Interviewer: The target is a gamma-butyrobetaine hydroxylase-like N-terminal domain-containing protein from Pseudomonadota, possibly one domain of a longer chain. Its sequence is: MNKPSRDFRQQHTPTEIRLNRDNASLDVDFEDGKNFSIPIELLRVESPSAEVQGHSADQKKWIGGKRGVMITEINPIGNYAVAIVFDDGHDSGFYTWDILYRFGEHQDAMWAMYLDEIKAAGLSRDPDETAKPAPQHTPYTEGTTILNKPDS
The starting binder, a 91-residue minibinder, is: GVPPPPIRDSDGKPLFFINYELEKDDPEGPGKSPYSLRSLLKDEEKYREVQREELREVLGTDDEEFLDEEVEEIVRDTKEFLEENGYEVPR

Co-folded model of the target and the binder:
């Protein structure tokens, strides 16, 4: 009798997950000794949900307006993932341990690509419409401002 | 199975409930999010359904026997956690 594979083992296992409100980050320690501080805004705009990623790579949405977004819930899904709920109502992102590790390792590149893509789309990180003027290419849209400000 | 890792705020307090408050003292009682551990107290069958569908999506599997086994483990662990934190949990 052959059952489907049940090997859902992750390559990376966290030892602790902490919500750091002052830094606006999700801090994750892994068994391999790596420690990451992942910006909450990055988790939101790169959510592994179909709303953001679509059902294929060419359907991905580049969204703006999430500066200062915060996490309101972090709920475990078995031993595999956390469901993260954001204060804008987004609740469909399920972050496996390997996904969190990937965010931790690649956050700088992911953030740089995000900024380029929303700029090309004429979008801004700011939730209010006045933060998206056509001539403005402001440096405060860099990742460093997102990492240090849960809101203004 | 292997227990989930601790999830904590920057003060070191556990974060398994909405709003980072002490959930056992919350006068609202039921969790609002279908993913909240306290939502089990409000409607256990709905909590089971949500967990099952979340696992299906997260793991990309339709192995119903496996999903049944994992949901039972999740519900058991959630009930134990709630009891440890002062909630009365239906058997």
Where on the target does the binder sit?

Designer: Mostly on strands. The target's I77, Y80, A81 and F94 form a greasy, partly aromatic patch, with I17, E73, N75 and P76 nearby. Loop residues R6 and F8 add a positive charge and another aromatic ring. The binder meets this surface with helices 3 and 4 and several loops. The structures are computed models, and every verdict on binding comes from a predicted interface score, not from a measurement.

Interviewer: The first candidate is a single replacement, L15F, in the loop before helix 1. Is the L15F variant predicted to bind the target more strongly?

Designer: No, it appears comparable, so the reference stays. L15 has no steady contact, while F15 lies against the target's L19, I71, E73 and I74. Binder P5 also gains I17, but E57 loses F94. Perhaps the new aromatic contact is offset by that loss.

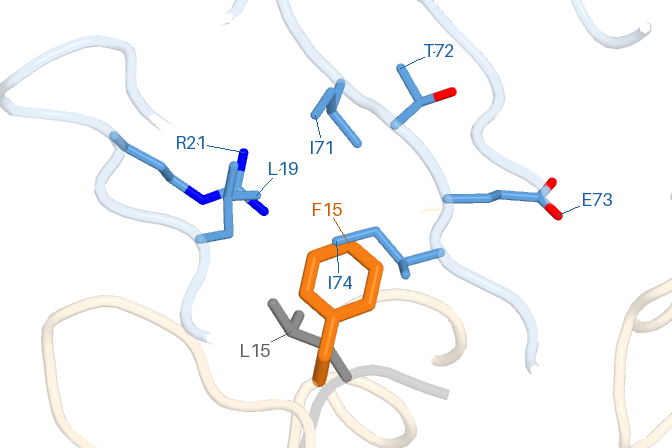
Close-up of L15F, with the old side chain in gray, the new one in orange and target residues including L19, I71, E73 and I74 in blue. The close-ups each come from a single predicted structure, whose polar contacts are dashed; the text follows the consensus of the predictions, so the two can differ.

Interviewer: Before I put L15I/L55F/L59F/E69K on the order sheet, tell me: does it hurt binding to the target?

Designer: Yes, binding is predicted to suffer badly, and the reference stays. In the reference, L55 on helix 3 rests on the target's Y80, L59 covers F8 and Y80, and E69 on helix 4 pairs with R6. L15 is idle. The model can't place this candidate reliably, so no new contacts can be read. K69 would set positive charge against R6, a likely problem, but the four replacements can't be separated.

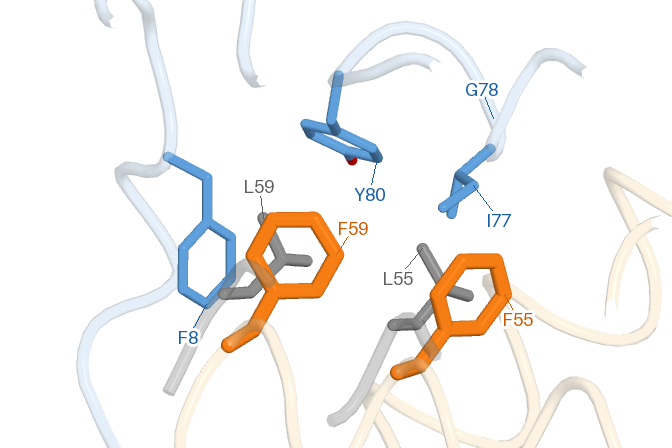
Close-up of L55F and L59F, laid onto the earlier design's pose, near the target's F8, I77, G78 and Y80.

Interviewer: Should I expect F17H/I18V/E54D/L59Q to leave binding to the target intact, or change it?

Designer: Change it, and by prediction much for the worse; it isn't carried forward. F17 and I18, around the start of helix 1, have no steady contact. On helix 3, E54 sits against the target's I77 and F94, and L59 against F8 and Y80. Again the modelled placement is too uncertain to interpret. Polar Q59 probably suits those two rings less well than leucine, though that is only one of four changes.

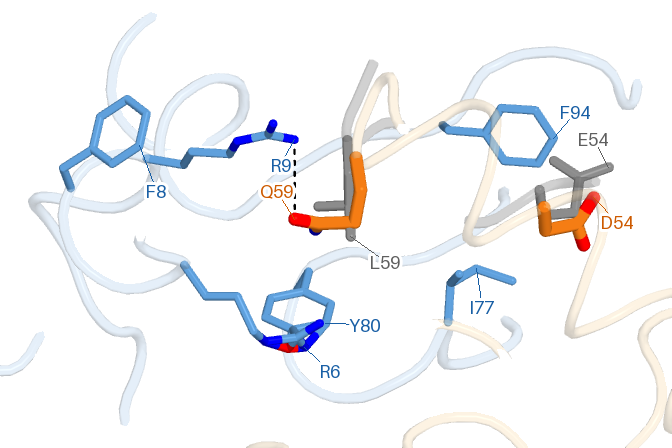
Close-up of E54D and L59Q, near the target's F8, I77, Y80 and F94.

Interviewer: For the D9A/L15Y/I18L/E70Q variant, indicate the direction of any change in binding to the target.

Designer: Downward: binding is predicted to deteriorate, and the reference holds. Only E70, on helix 4, has a steady contact beforehand: it hydrogen-bonds to the target's Y80 and lies against it. Q70 gives up the negative charge but stays polar. Without a trustworthy pose, the contacts don't explain the result.

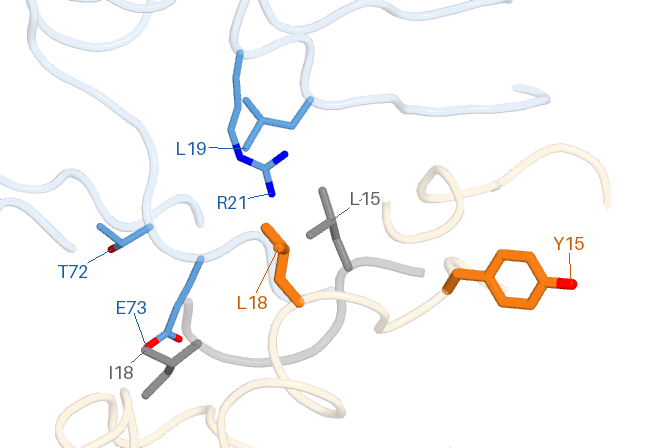
Close-up of L15Y and I18L, laid onto the earlier design's pose, near the target's L19, R21, T72 and E73.

Interviewer: Assume S33A, in the loop before helix 2, were introduced. Is binding to the target predicted to drop?

Designer: No, it's predicted to rise, and this candidate becomes the reference. S33 hydrogen-bonds to the target's E73, and A33 has no steady contact. Yet the whole pose shifts: Q51 now hydrogen-bonds to the backbone of P76, and V58 reaches I77, while Y35 loses A83 and F94. The likely reading is that the resettled interface outweighs one lost polar contact.

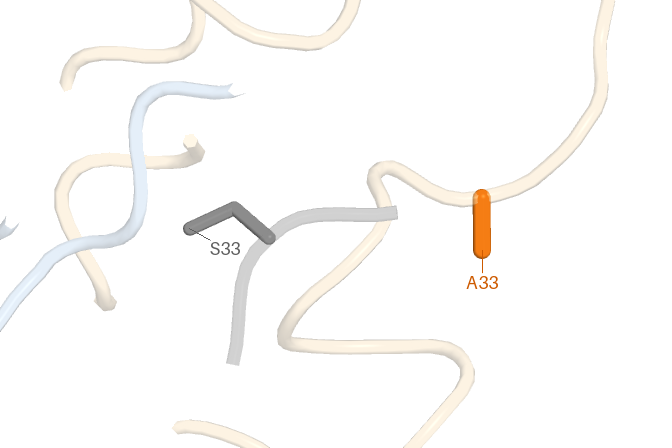
Close-up of S33A, with the old binder laid onto the new pose; no target residue is close enough to be drawn.

Interviewer: Would I7T/Q51M/E54A/E88K likely compromise the hold of the binder on the target?

Designer: Unlikely; the hold is predicted to tighten, and this is the new reference. In the N-terminal loop, I7 leaves the target's N79 and W97, and T7 only grazes I17. On helix 3, Q51 trades hydrogen bonds to the backbone of P76 and G78 for M51's contact with I77, while A54 keeps E54's contacts with I77 and F94. Residue 88 touches nothing either way. The backbones of K32 and A33 now hydrogen-bond to E73, and Y35 gains I77, though V58 loses it. Greasy side chains plausibly suit I77, but the credit is shared.

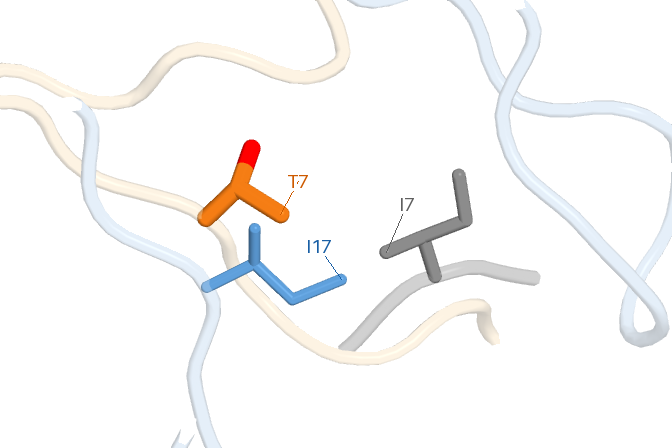
Close-up of I7T, with the old binder laid onto the new pose, near the target's I17.

Interviewer: Is the F16M/A54E/D63S/I74S variant predicted to bind the target more strongly?

Designer: No, it appears to bind far more weakly, so the reference stays. M16, in the loop before helix 1, loses the target's P76. E54 keeps I77 and F94. In the loop before helix 4, D63 gives up its salt bridge to R6 and its contact with P4, and S63 just brushes K3. S74, on helix 4, hardly meets G78. T61 gains P4, but T61 and F66 leave F8, and E57 leaves F94. Serine has no charge to pair with R6, a probable part of the loss.

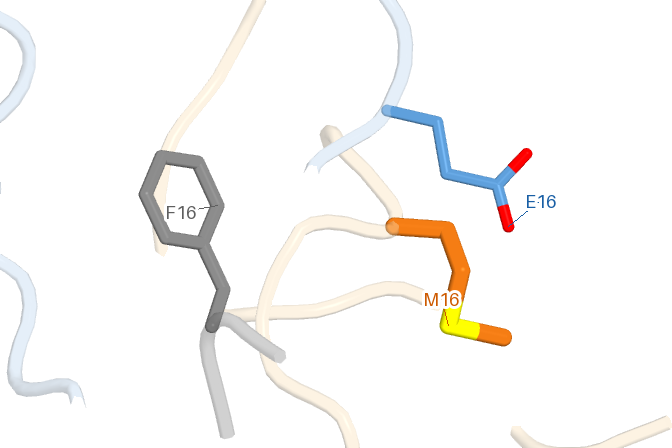
Close-up of F16M, with the old binder laid onto the new pose, near the target's E16.

Interviewer: Before I put L15F/F16Y/K32Y/M51F on the order sheet, tell me: does it hurt binding to the target?

Designer: Yes, binding is predicted to suffer heavily, and the reference is unchanged. F15 gains the target's P14, T15, I17 and W97, I18 gains R18, and F51 keeps I77. Against that, Y16 swaps P76 for a glancing touch on E16 and I17, the backbone hydrogen bonds from 32 and 33 to E73 vanish, and E65 loses its salt bridge with R6. The lost polar contacts may outweigh the added aromatic ones.

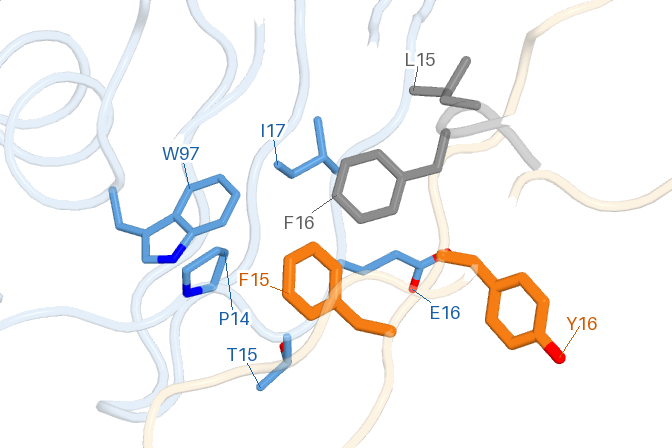
Close-up of L15F and F16Y, with the old binder laid onto the new pose, near the target's P14, T15, E16, I17 and W97.

Interviewer: Should I expect N19D, on helix 1, to leave binding to the target intact, or change it?

Designer: Leave it about intact, by prediction; the reference stays. N19 rests against the target's E73, and D19 has no steady contact, perhaps because two negative charges repel. Losing that contact seems to cost little.

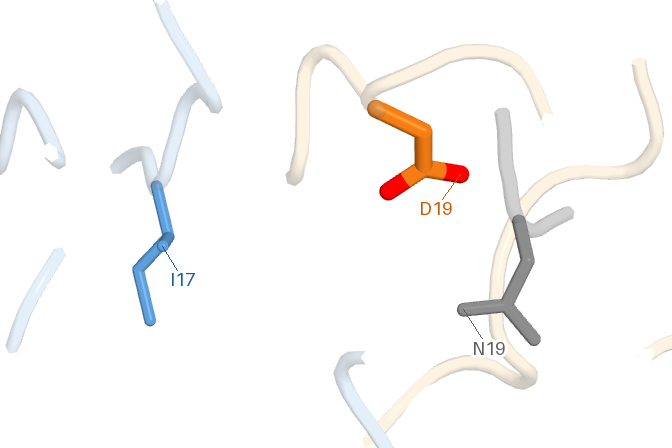
Close-up of N19D, with the old binder laid onto the new pose, near the target's I17.

Interviewer: For the L59E variant, on helix 3, indicate the direction of any change in binding to the target.

Designer: Downward: binding is predicted to deteriorate, and L59 stays in the reference. Leucine covers the target's F8 and Y80, but E59 keeps only Y80. The pose shifts, T61 and F66 also lose F8, and E65 loses R6. Because this replacement is alone, the loss traces to it. A charged side chain is probably a poor match for F8's greasy ring.

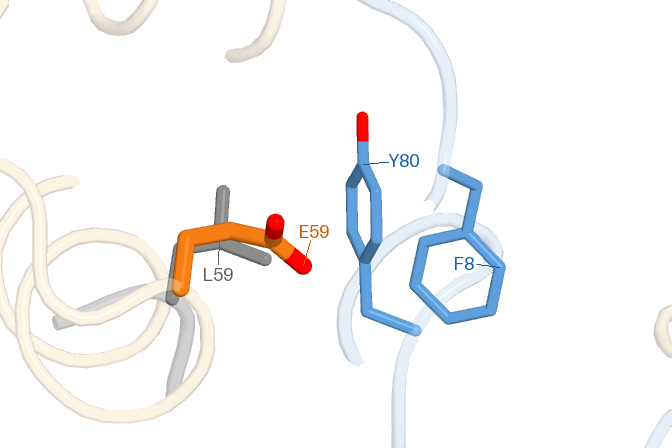
Close-up of L59E, near the target's F8 and Y80.

Interviewer: Assume K32R, in the loop before helix 2, were introduced. Is binding to the target predicted to drop?

Designer: No, it's predicted to stay about level, so the reference remains. The hydrogen bond to the target's E73 comes from the binder's backbone, and it survives. F16 loses P76. Both side chains are positively charged, which probably makes the swap mild.

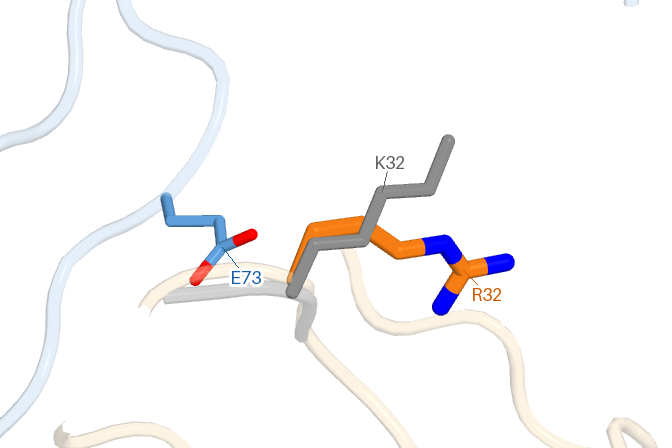
Close-up of K32R, near the target's E73.

Interviewer: Would D9F, in the N-terminal loop, likely compromise the hold of the binder on the target?

Designer: Unlikely; the hold is predicted to stay about the same, and the reference stands. D9 has no steady contact, whereas F9 rests on the target's T13, P14 and W97. The contacts don't explain why this brings no gain.

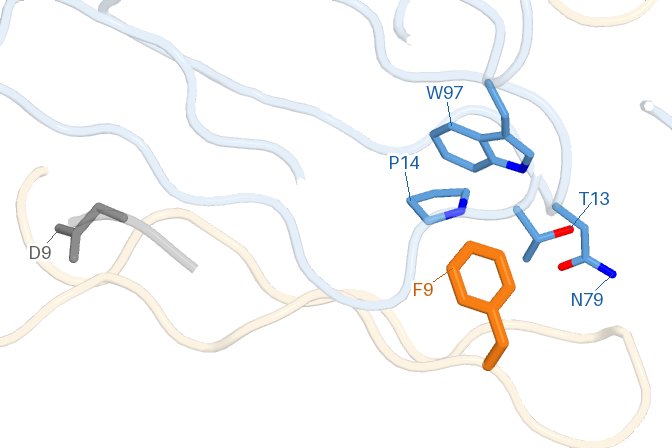
Close-up of D9F, with the old binder laid onto the new pose, near the target's T13, P14, N79 and W97.

Interviewer: Is the F17I/P34L/L59F/E70Y variant predicted to bind the target more strongly?

Designer: No, it appears to bind far more weakly, and it is dropped. F17 is idle and P34 only skims the target's D91, but L59 covers F8 and Y80, and E70 hydrogen-bonds to Y80. Y70 loses the negative charge, and F59 is bulkier than leucine. Either might hurt, but the model settles on no clear pose, so the cause stays open.

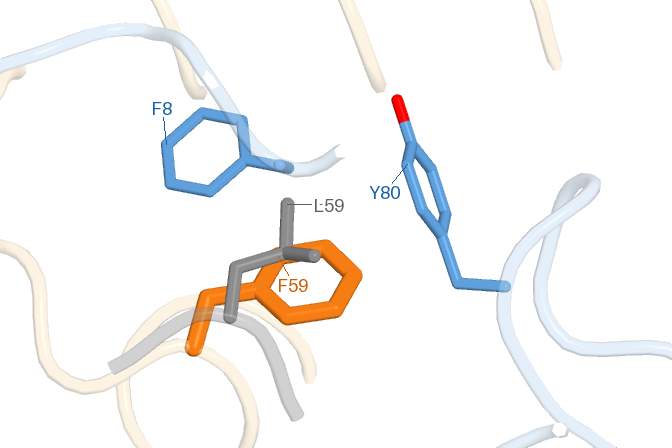
Close-up of L59F, laid onto the earlier design's pose, near the target's F8 and Y80.

Interviewer: Before I put R8H/F16H/L37H/E69D on the order sheet, tell me: does it hurt binding to the target?

Designer: Yes, binding is predicted to suffer, so the reference stays. H8 loses a faint touch on the target's E16 and I17, and H16 loses P76. H37, on helix 2, gains P76 where L37 only grazed N75. D69 no longer pairs with R6; aspartate is shorter than glutamate and may not reach. The shifted pose also loses A33's backbone bond to E73 and E65's salt bridge to R6. No single replacement can be blamed.

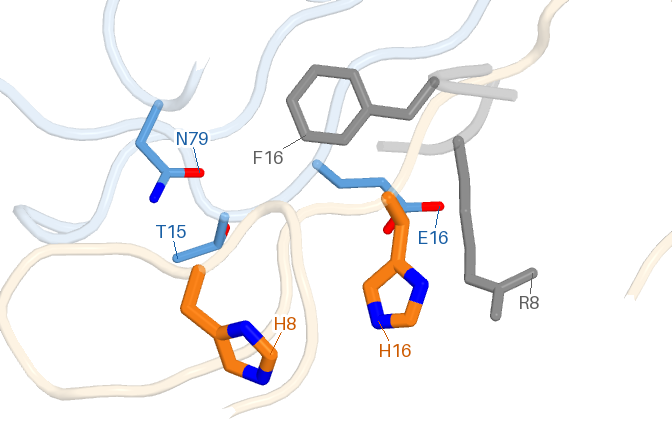
Close-up of R8H and F16H, with the old binder laid onto the new pose, near the target's T15, E16 and N79.

Interviewer: Should I expect Y35L, in the loop before helix 2, to leave binding to the target intact, or change it?

Designer: Change it, for the better by prediction, and it becomes the reference. Y35 touches the target's N75, I77, A83 and F94 and hydrogen-bonds to the backbone of D91. L35 keeps only N75 and I77, but I18 gains I17 and V58 regains I77. A smaller, fully greasy side chain seems to fit better here, despite fewer contacts of its own.

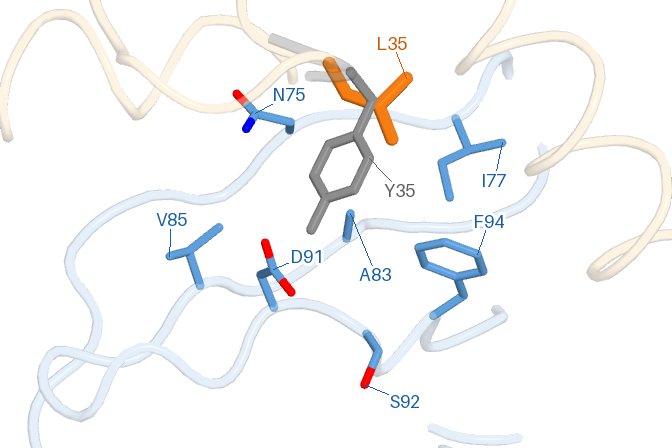
Close-up of Y35L, near the target's N75, I77, A83, D91 and F94.

Interviewer: For the L15A variant, indicate the direction of any change in binding to the target.

Designer: No clear directional change is predicted, and the reference stays. L15 has no steady contact, and A15 only skims the target's P14, T15 and N79 as the pose shifts. With little at stake before or after, a level result is unsurprising.

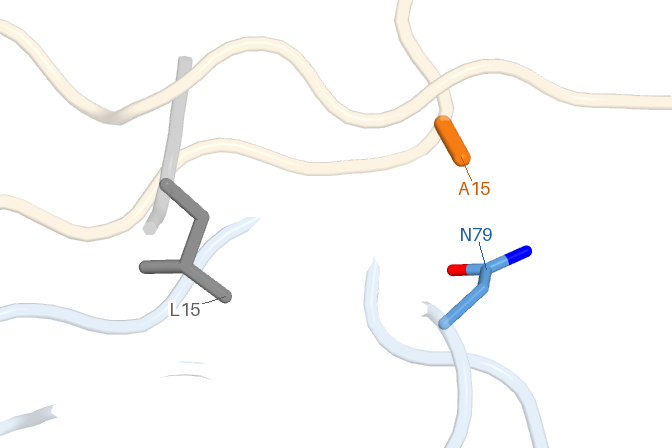
Close-up of L15A, with the old binder laid onto the new pose, near the target's N79.

Interviewer: Assume T7N were introduced in the N-terminal loop. Is binding to the target predicted to drop?

Designer: No, it's predicted to stay about level; T7 remains in the reference. T7 has no steady contact, and N7 makes only light ones with the target's G78, N79 and W97. One small polar side chain replaces another, probably too modest a change to matter.

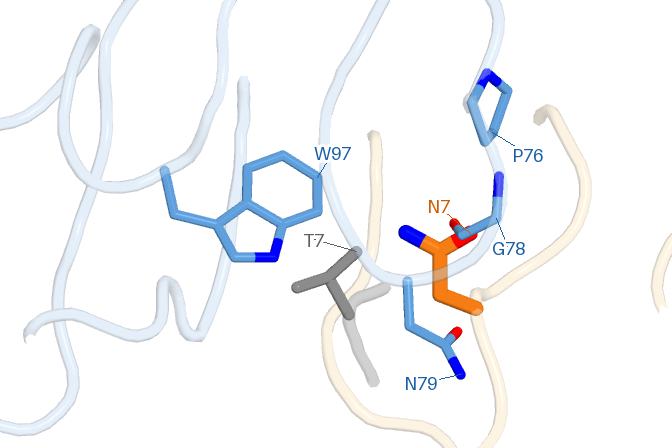
Close-up of T7N, with the old binder laid onto the new pose, near the target's P76, G78, N79 and W97.

Interviewer: Would P5D/G31A/L35Q/D63Y likely compromise the hold of the binder on the target?

Designer: Yes, the prediction is a severe loss, and the reference stays. P5 is idle and G31 only brushes the target's E73. L35, however, sits on N75 and I77, and D63 touches P4 and pairs with R6. Y63 has no negative charge for R6, a likely cost, but the pose is unreliable and the four can't be separated.

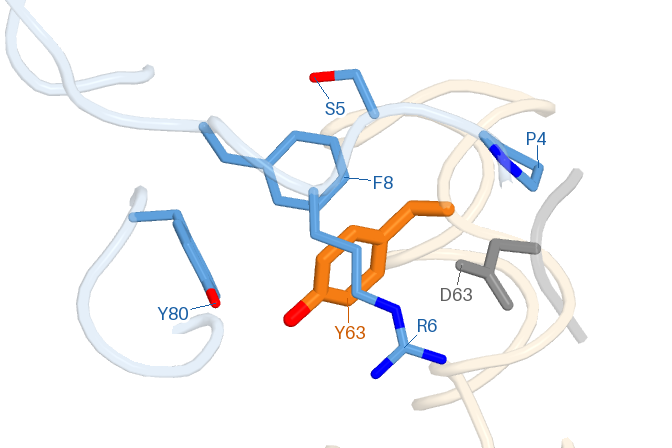
Close-up of D63Y, laid onto the earlier design's pose, near the target's P4, R6, F8 and Y80.

Interviewer: Which design is the overall best?

Designer: The last reference: the start plus I7T/S33A/Y35L/Q51M/E54A/E88K, predicted to bind far more strongly than the start. Its sequence is: GVPPPPTRDSDGKPLFFINYELEKDDPEGPGKAPLSLRSLLKDEEKYREVMREALREVLGTDDEEFLDEEVEEIVRDTKEFLEENGYKVPR

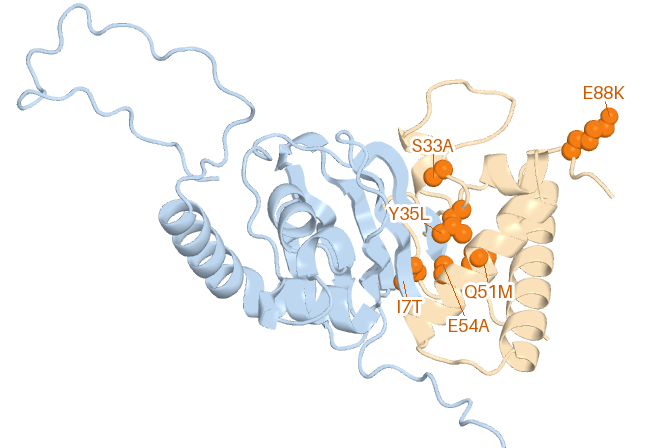
The whole final complex, with the target in pale blue, the binder in pale orange and the side chains that differ from the start as orange spheres.

Interviewer: So what does this target want from a binder?

Designer: Around the target's I77 and F94, the predictions favor greasy side chains of modest size: L35, M51, A54, L55 and V58. Y35L is the clearest support, since it was tested alone; M51 and A54 arrived together with other changes. Against F8 and Y80, keep L59. Glutamate there is predicted to hurt on its own, while glutamine and phenylalanine appear only in losing groups.

Facing R6, keep the acids D63 and E69. Every candidate that replaces either one is predicted to lose, though always with other changes alongside. E70 is worth keeping for Y80, with the same doubt. Near E73, the backbone at 32 and 33 does the work, so alanine at 33 is favored and arginine at 32 is tolerated.

Positions 7, 9, 15 and 19 each tolerate at least one single replacement at no predicted cost, and extra contacts there bring no predicted gain. Above all, avoid putting charge against F8 or removing it opposite R6, and don't judge a replacement by its number of contacts alone.